Designing a nanobody against a DUF3263 domain-containing protein

A surface that mixes charged and nonpolar groups poses an awkward chemical problem: a binder must cover the greasy parts without stripping water from charges it cannot pair. The site on this DUF3263 domain-containing protein from Dermabacter was of that kind. Its helices set aspartate, glutamate and arginine beside valine, leucine and tyrosine, next to an acidic, proline-bearing N-terminal stretch.

Target sequence: MTDEPLADEPQLSETDRVILDLEARVYRSAGAKERDILRLTGLTPSGYHARLVRLMREPAAVRYAPSVVRRLRERTRS

Starting nanobody (VHH): DVQLQESGGGSVQAGGSLTLSCTASGLGVIIRSMGWYRQAPGKERELIATIYGYNYTKYKDSVQGRFIITRDNTGDNTKSTVTLQMNRLKPEDTAVYYCNTRLYLRGRDTWGQGTRVTVSS

Predicted starting complex, target first:
């Protein structure tokens, strides 16, 4: 039986969703975060950062992870 | 491997509330989405609520406004707990409720064993 879909998935690439989800997590060390970044995204630290900066401007990123984006925007303005 | 532990459920009269919980645990677990399905006797299993990441939620129309899915955002990266708050329950909500988890590195879904919810008139 066809299940009624709830709604479309978030309008973000899988990589962008991973980036925002990793920013929402609490890491006890930078090394642990860097390992997850490489494992889940394949991005270098600089590539990850560049992608994150662009995400802070994306409406879809605000809809997906509003607290994360707000927090990151506040840090970059300081 | 991901292990799912469900809890909650039980019997309640119409108009009542219940809370279901589902904890996904495992090494290096990064959850893409977690959701709840339900299956009433003689019917197909249906998706009723999904949370992507920590804040992006979607609901089936029949539960919108009555059910609230939330995800724990604590510092314990080895576990993820999703809660389904079910309010203003109706007899037609009677079903077995299944937690479902999907990981980023993909592969197949992981399913809970099911939690029975009975709503009496």
């Amino acid at each position: 039986m066809t299940d009624e879909p709830l709604a479309d998935e978030p309008q973000l690439s899988e990589t962008d969703r991973v980036i925002l989800d990793l920013e929402a997590r609490v890491y006890r060390s930078a090394g642990a975060k860097e390992r997850d970044i490489l494992r889940l995204t394949g991005l270098t630290p600089s590539g990850y950062h560049a992608r994150l900066v662009r995400l802070m401007r994306e409406p879809a990123a605000v809809r997906y992870a509003p607290s994360v984006v707000r927090r990151l925007r506040e840090r970059t303005r300081s | 491997d991901v292990q799912l532990q469900e809890s909650g459920g039980g019997s309640v009269q119409a108009g009542g509330s219940l809370t279901l919980s589902c904890t996904a645990s495992g090494l290096g677990v990064i959850i893409r989405s977690m959701g709840w399905y339900r299956q009433a006797p003689g019917k197909e299993r249906e998706l009723i609520a999904t949370i992507y990441g920590y804040n992006y939620t979607k609901y089936k129309d029949s539960v919108q406004g009555r059910f609230i899915i939330t995800r724990d955002n604590t510092g314990d990266n080895t576990k993820s707990t999703v809660t389904l708050q079910m309010n203003r329950l109706k007899p037609e909500d009677t079903a077995v409720y299944y937690c479902n988890t999907r990981l980023y590195l993909r592969g197949r879904d992981t399913w809970g064993q099911g939690t029975r919810v009975t709503v009496s008139s």

Residues are numbered sequentially along each chain, without an antibody numbering scheme. Nothing was measured in a lab; every structure and outcome was computed by a model.

The nanobody began with all three binding loops, CDR1, CDR2 and CDR3, against the target, helped by some framework residues. In each round a script edited the template, meaning the best nanobody so far, and the variant was compared with that template.

Round 1. L103E put an acid in place of a CDR3 leucine that had no stable contact with the target. The prediction came out about level, and the starting design remained the template. Glu103 found no partner either, which may be why so sharp a change in chemistry mattered so little here.

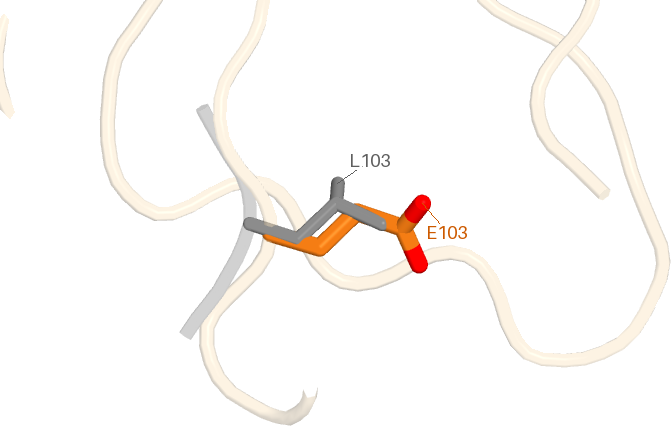
L103E, with no target residue near enough to draw; close-ups show old side chains in gray, new ones in orange and target residues in blue. The close-ups each come from a single predicted structure, whose polar contacts are dashed; a bond that most other predictions lack is treated as absent in the text.

Round 2. Y56F+Y104W changed two tyrosines. In CDR2, Tyr56 lay against target Pro10 and Tyr64; in CDR3, Tyr104 touched target Glu14, Arg17, Val18 and Asp21 and hydrogen-bonded to Asp21 and Tyr64. The variant came out behind in the prediction. Phe56 kept its neighbors and added target Glu9, and binder Arg32 gained a salt bridge to target Glu14. Trp104 still bonded to Asp21 but no longer to Tyr64. A poorer fit of the larger ring was plausible, though the edits were not separated.

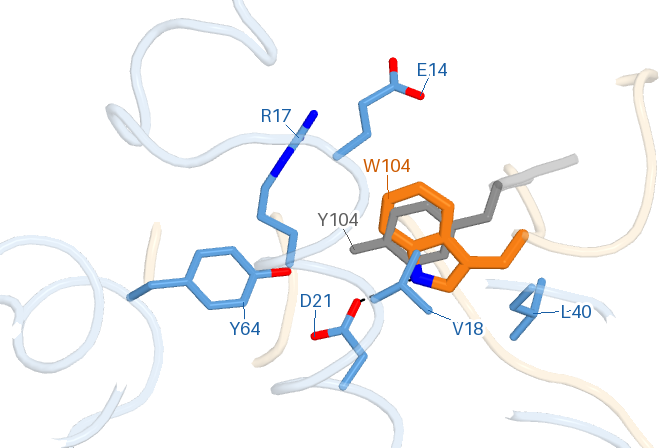
Y104W among target Glu14, Arg17, Val18, Asp21, Leu40 and Tyr64.

Round 3. G28V gave a side chain to a CDR1 glycine whose backbone hydrogen-bonded to target Arg39. By the model, the variant was more likely to bind, and it became the template. Val28 itself only grazed target Arg25, but binder Leu27 now met target Arg39, Val29 met target Leu40, and Arg32 paired with target Glu14, while some other contacts lapsed. Valine restricts the backbone far more than glycine, so it probably helped by reshaping the loop.

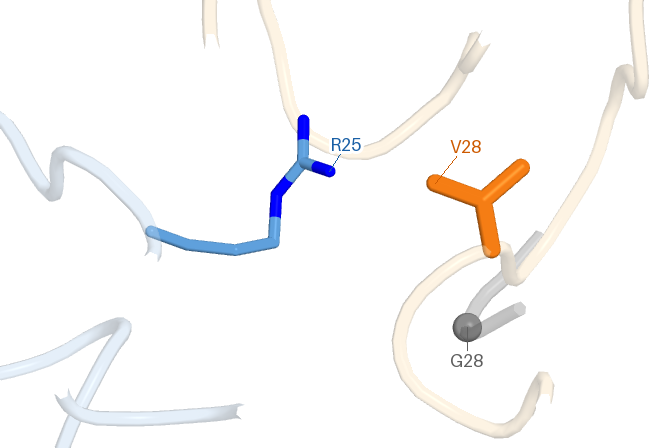
G28V beside target Arg25, with the old binder superimposed on the new pose.

Round 4. L103E+R106T altered two CDR3 residues, neither in lasting contact with the target. The pair fell far behind in the prediction. The new side chains made no steady contact either, but CDR1 shifted: binder Val28 took Val29's place on target Leu40, and binder Arg32 lost its salt bridge to target Glu14. Any effect was presumably indirect, through loop shape or overall charge.

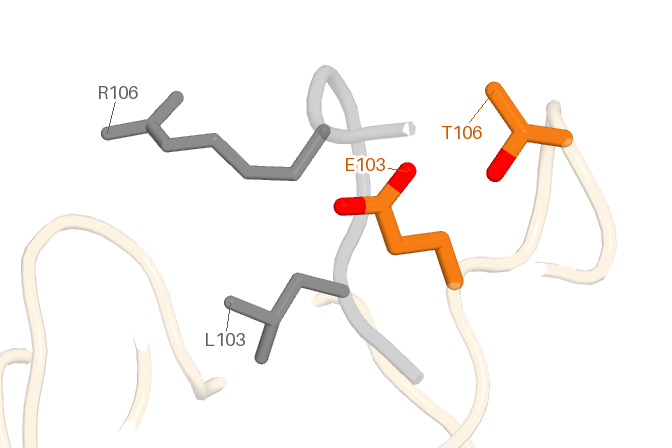
L103E+R106T, with no target residue within drawing range.

Round 5. V29I+Y59F enlarged a CDR1 valine resting on target Leu40 and took the hydroxyl from a CDR2 tyrosine that only brushed target Leu6. Predicted binding was essentially unchanged, so the template stood. Ile29 reached target Leu22 and Arg25 as well as Leu40, while Phe59 stayed peripheral. Extra contacts did not automatically make a better design.

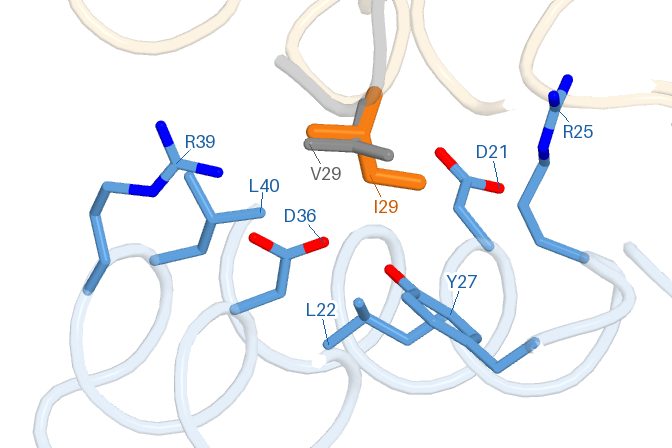
V29I near target Leu22, Arg25, Asp36, Arg39 and Leu40.

Round 6. D109Y replaced a CDR3 aspartate, which had no regular target partner, with an aromatic residue. The model judged the variant less likely to bind. Tyr109 settled against target Asp3, while binder Asn77 left target Tyr27. A ring beside a carboxylate may have offered little, and the original acid may have served the loop itself.

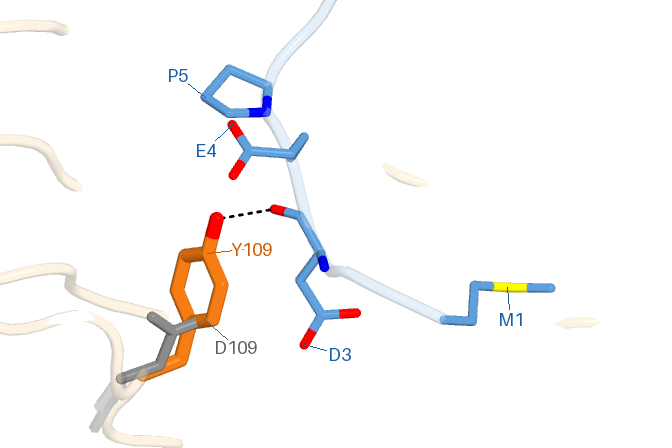
D109Y beside target Met1, Asp3, Glu4 and Pro5.

Round 7. L103E was tried alone on the template carrying Val28, where Leu103 still had no stable target contact. It came out behind in the prediction. Glu103 gained no partner and binder Asn77 slipped off target Tyr27, but the contacts gave no clear explanation. An edit that was neutral in round 1 thus depended on its background, and the steeper fall in round 4 suggested an added cost from R106T.

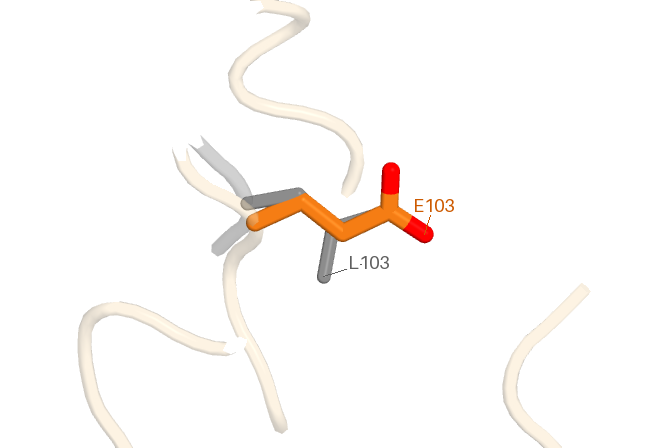
L103E, with no target residue close enough to show.

Round 8. L27I+G53S changed a CDR1 leucine lying on target Arg39 and a CDR2 glycine whose backbone hydrogen-bonded to target Tyr64. This variant was far less likely to bind, by the model, which could not place it reliably. Serine may have crowded a close backbone approach, or isoleucine's branching may have distorted CDR1; neither was tested alone.

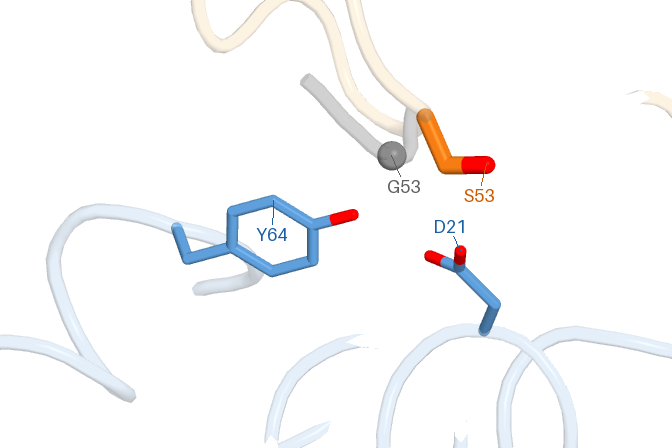
G53S with target Asp21 and Tyr64.

Round 9. I30L+Y52D edited a CDR1 isoleucine at the fringe of target Leu40 and a CDR2 tyrosine lying against target Glu9 and Pro10. The prediction put the variant far behind, with no trustworthy binding geometry. Y52D was the likelier suspect, since it removed a ring from the proline and brought an acid toward a glutamate, but I30L could have contributed.

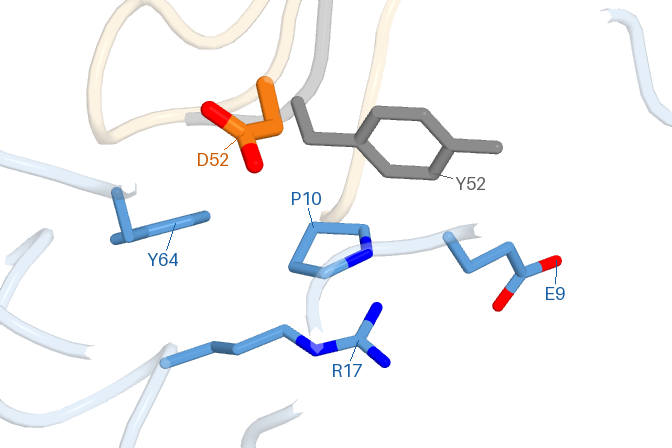
Y52D near target Glu9, Pro10, Arg17 and Tyr64, with the variant superimposed on the earlier pose.

Round 10. R32N+Y104V shortened two side chains. Arg32 in CDR1 formed a salt bridge with target Glu14, though it also lay near target Arg17; Tyr104 covered target Glu14, Arg17 and Val18 and hydrogen-bonded to Asp21. Binding became much less likely, by the model. Asn32 only skimmed target Arg17 and Asp21, and Val104 retained just Val18. Together the edits removed a charge pair, a hydrogen bond and much of the cover on this helix, which probably explained the drop.

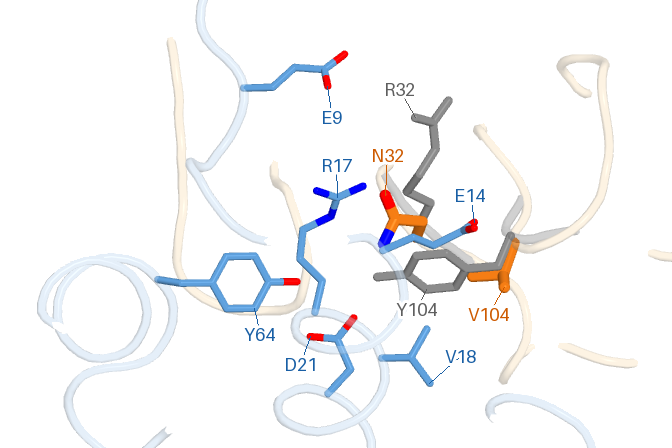
R32N+Y104V facing target Glu14, Arg17, Val18 and Asp21.

Round 11. Y54P+D109N replaced a CDR2 tyrosine that lay across target Asp21, Ala24 and Arg25, hydrogen-bonding to Arg25, and neutralized the unpartnered Asp109. The result came out well behind in the prediction, a large loss. Pro54 touched only target Ala24 and Ala65, and Asn109 made no steady contact. Proline offers less surface and constrains the backbone, either of which could have hurt, as could the lost charge at 109.

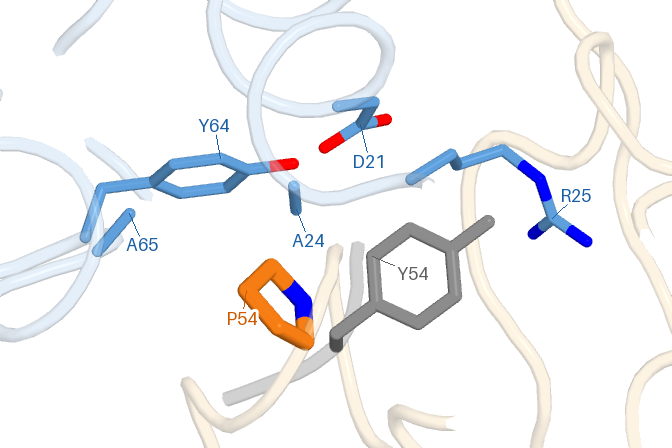
Y54P among target Asp21, Ala24, Arg25, Tyr64 and Ala65.

Round 12. Y56L+Y104W revisited the tyrosines of round 2. Tyr56 now touched target Glu9, Pro10, Arg63 and Tyr64, and Tyr104 sat as in round 10. The model rated the variant far less likely to bind and found no dependable arrangement. Trp104 had allowed a defined complex alongside Phe56, hinting that position 56 needed a ring, although the template had changed in between.

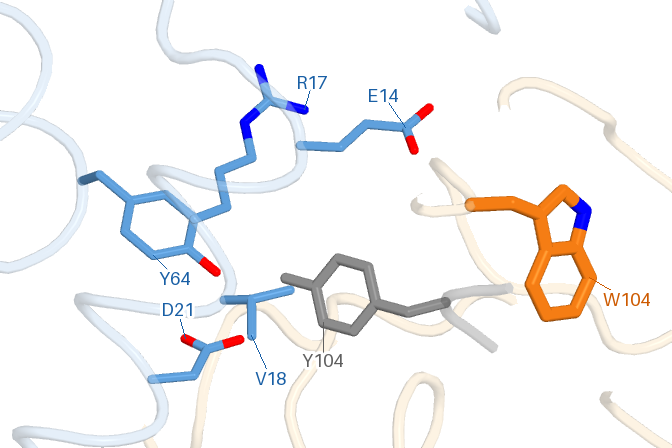
Y104W with target Glu14, Arg17, Val18, Asp21 and Tyr64.

Round 13. R102M+D109H removed two CDR3 charges: Arg102, salt-bridged to target Asp3, and Asp109, which had no steady target partner. In the prediction, the variant came out behind. Neither new residue held on to the target, and binder Tyr104 lost touch with target Arg17. The missing salt bridge was a natural explanation, but this was also another variant without an acid at 109.

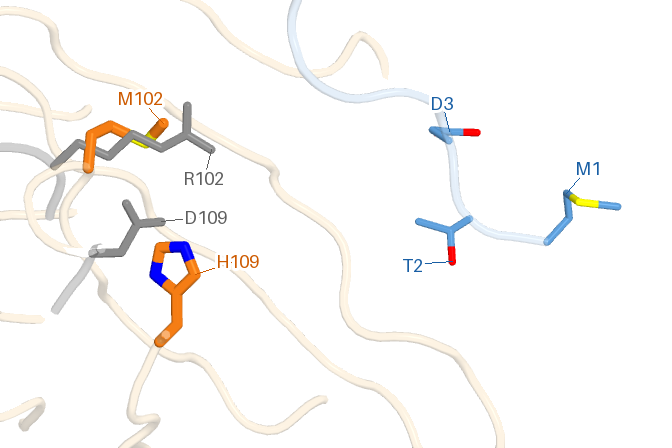
R102M+D109H near target Met1, Thr2 and Asp3.

Round 14. K58Y put a ring in place of a CDR2 lysine that ran along target Leu6 and Ala7. The variant was about as likely to bind, by the model, and was not carried forward. Tyr58 kept only Ala7; binder Leu47 lost target Leu6, while binder Asn55 gained target Pro66. This edge of the site seemed tolerant.

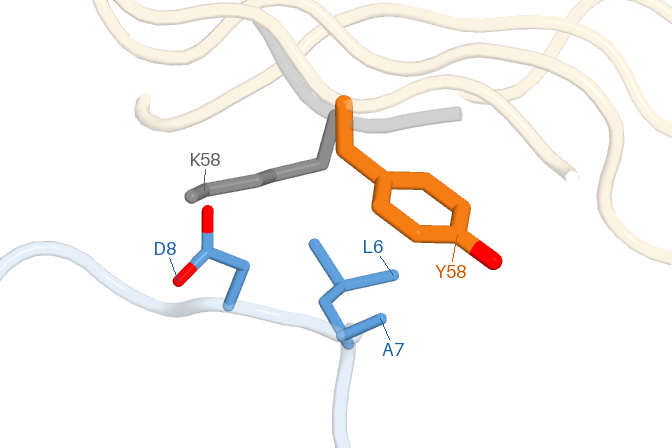
K58Y alongside target Leu6, Ala7 and Asp8.

Round 15. Y54M+Y56N removed two CDR2 rings, Tyr54 from target Asp21, Ala24 and Arg25, and Tyr56 from target Glu9, Pro10, Arg63 and Tyr64. The variant dropped far behind in the prediction, and its placement was uncertain. Flexible methionine and small, polar asparagine probably could not replace those broad, rigid surfaces, though their separate costs were unknown.

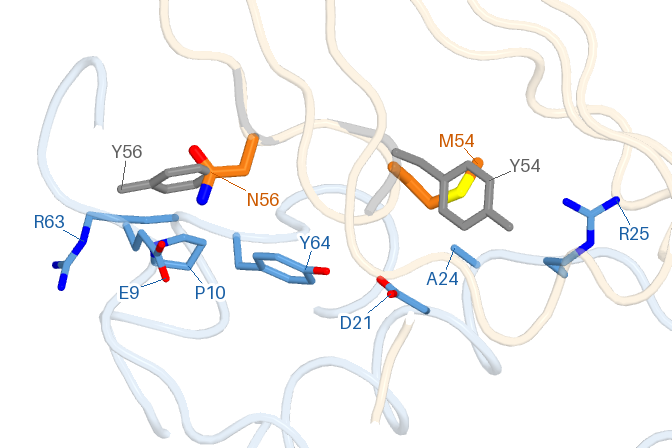
Y54M+Y56N near target Pro10, Asp21, Ala24, Arg25 and Tyr64, with the variant overlaid on the earlier pose.

Round 16. Y52S+Y54D put small polar residues where Tyr52 met target Glu9 and Pro10 and where Tyr54 spanned target Asp21, Ala24 and Arg25. By the model, binding was far less likely, and no reliable complex emerged. Besides the loss of both rings, Asp54 might have faced repulsion from target Asp21.

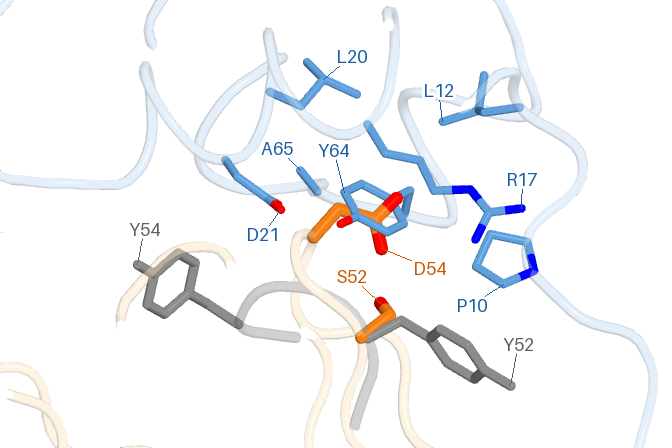
Y52S+Y54D near target Pro10, Arg17, Asp21 and Tyr64, with the variant overlaid on the earlier pose.

Round 17. L103E+D109E placed glutamates at two CDR3 positions that lacked lasting target contacts. The pair came out ahead in the prediction and became the template. Neither glutamate gripped the target, but binder Val29 gained target Leu22 and binder Leu105 gained target Leu40. Since L103E alone had fallen behind on the same template, D109E made the difference, at least in its company. The longer acid may have repositioned CDR3, although the contacts did not show how.

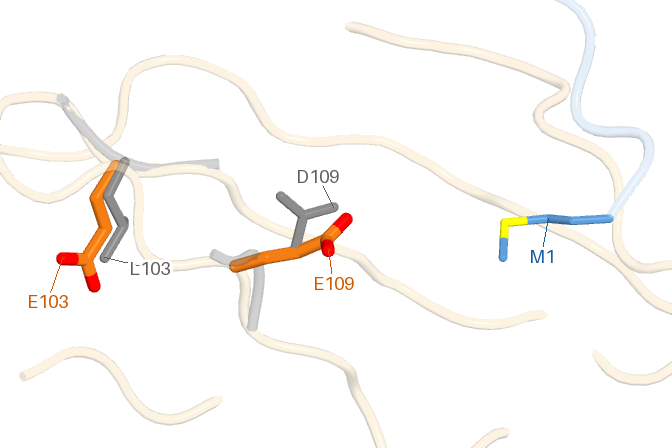
L103E+D109E with target Met1.

Round 18. Y54F+N55E took the hydroxyl from Tyr54, which hydrogen-bonded to target Arg25, and replaced Asn55, a CDR2 residue only loosely touching target Tyr64, Ala65 and Pro66. The model found the variant more likely to bind, making it the new template. Phe54 gave up the hydrogen bond but still covered target Asp21, Ala24 and Arg25. Glu55 lay along target Ala65, Pro66 and Ser67, bonding to both the backbone and side chain of Ser67. Carboxylates suit the exposed backbone NH groups at the start of a helix, so this was a plausible source of the gain, though neither edit was isolated.

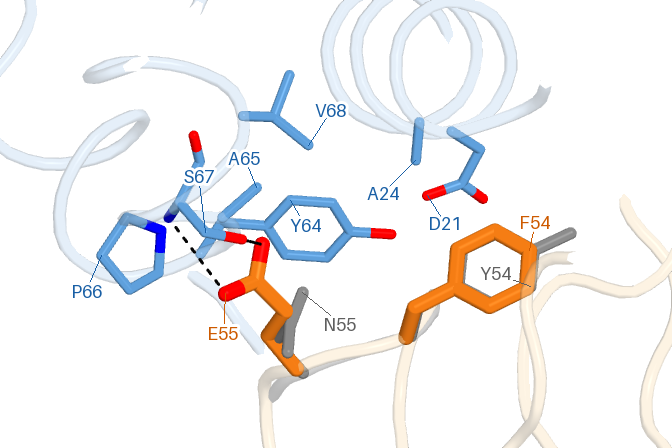
Y54F+N55E beside target Asp21, Ala24, Ala65, Pro66 and Ser67.

Round 19. E55D+Y56S shortened Glu55, bonded to target Ser67, and Tyr56, which lay on target Pro10, Arg63 and Tyr64. The variant came out far behind in the prediction and could not be positioned with confidence. Aspartate may have fallen short of Ser67, but losing the ring at 56 could have been enough, as rounds 12 and 15 also suggested.

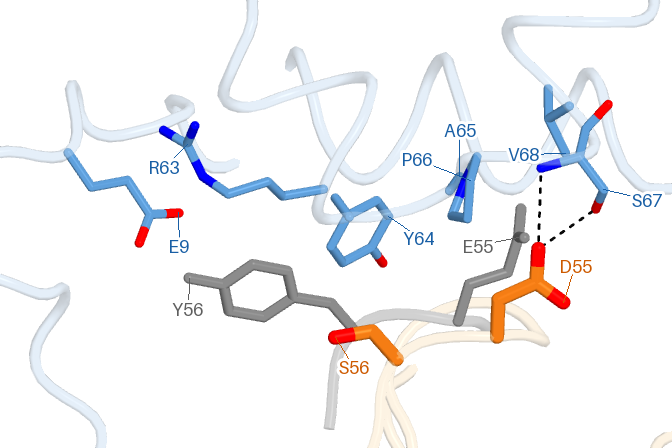
E55D+Y56S near target Arg63, Tyr64, Ala65, Pro66 and Ser67.

The best design overall was the template from round 18, carrying G28V+Y54F+N55E+L103E+D109E. It came out far ahead of the starting nanobody in the prediction, with a confidently modelled interface.

Final nanobody: DVQLQESGGGSVQAGGSLTLSCTASGLVVIIRSMGWYRQAPGKERELIATIYGFEYTKYKDSVQGRFIITRDNTGDNTKSTVTLQMNRLKPEDTAVYYCNTREYLRGRETWGQGTRVTVSS

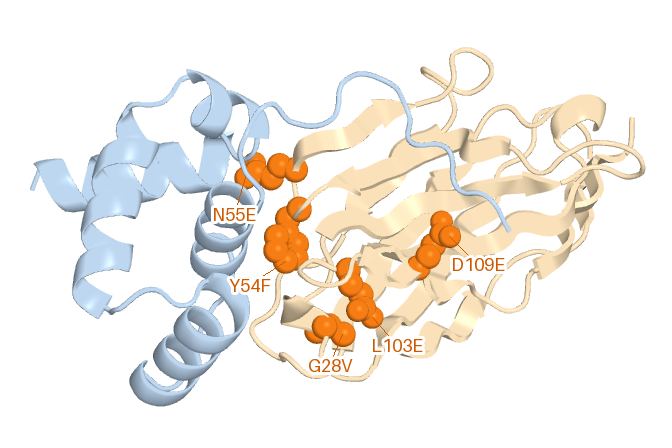
The whole final complex, with the target in pale blue, the binder in pale orange and the side chains that differ from the start as orange spheres.

Against this target, the predictions favored aromatic residues in CDR2: tyrosine at 52 on target Glu9 and Pro10, phenylalanine or tyrosine at 54 over target Asp21, Ala24 and Arg25, and tyrosine at 56 against target Pro10 and Tyr64. Between them, the best design kept Gly53, its backbone bonded to target Tyr64, and used Glu55 to reach target Ser67.

Elsewhere the predictions favored keeping binder Tyr104 over target Glu14, Arg17 and Val18, with its hydrogen bond to Asp21, and binder Arg32 and Arg102 opposite target Glu14 and Asp3. Aliphatic residues at binder positions 29, 30 and 105 covered target Leu40. Valine at 28, and glutamate at 109 together with glutamate at 103, appeared to help indirectly.

The changes to avoid, by the model, were replacing the CDR2 rings with nonaromatic side chains, resizing Tyr104, and removing the paired arginines, Arg106 or the acid at 109. Most of these were tried only alongside another edit, so the evidence was stronger for the overall pattern than for any single position.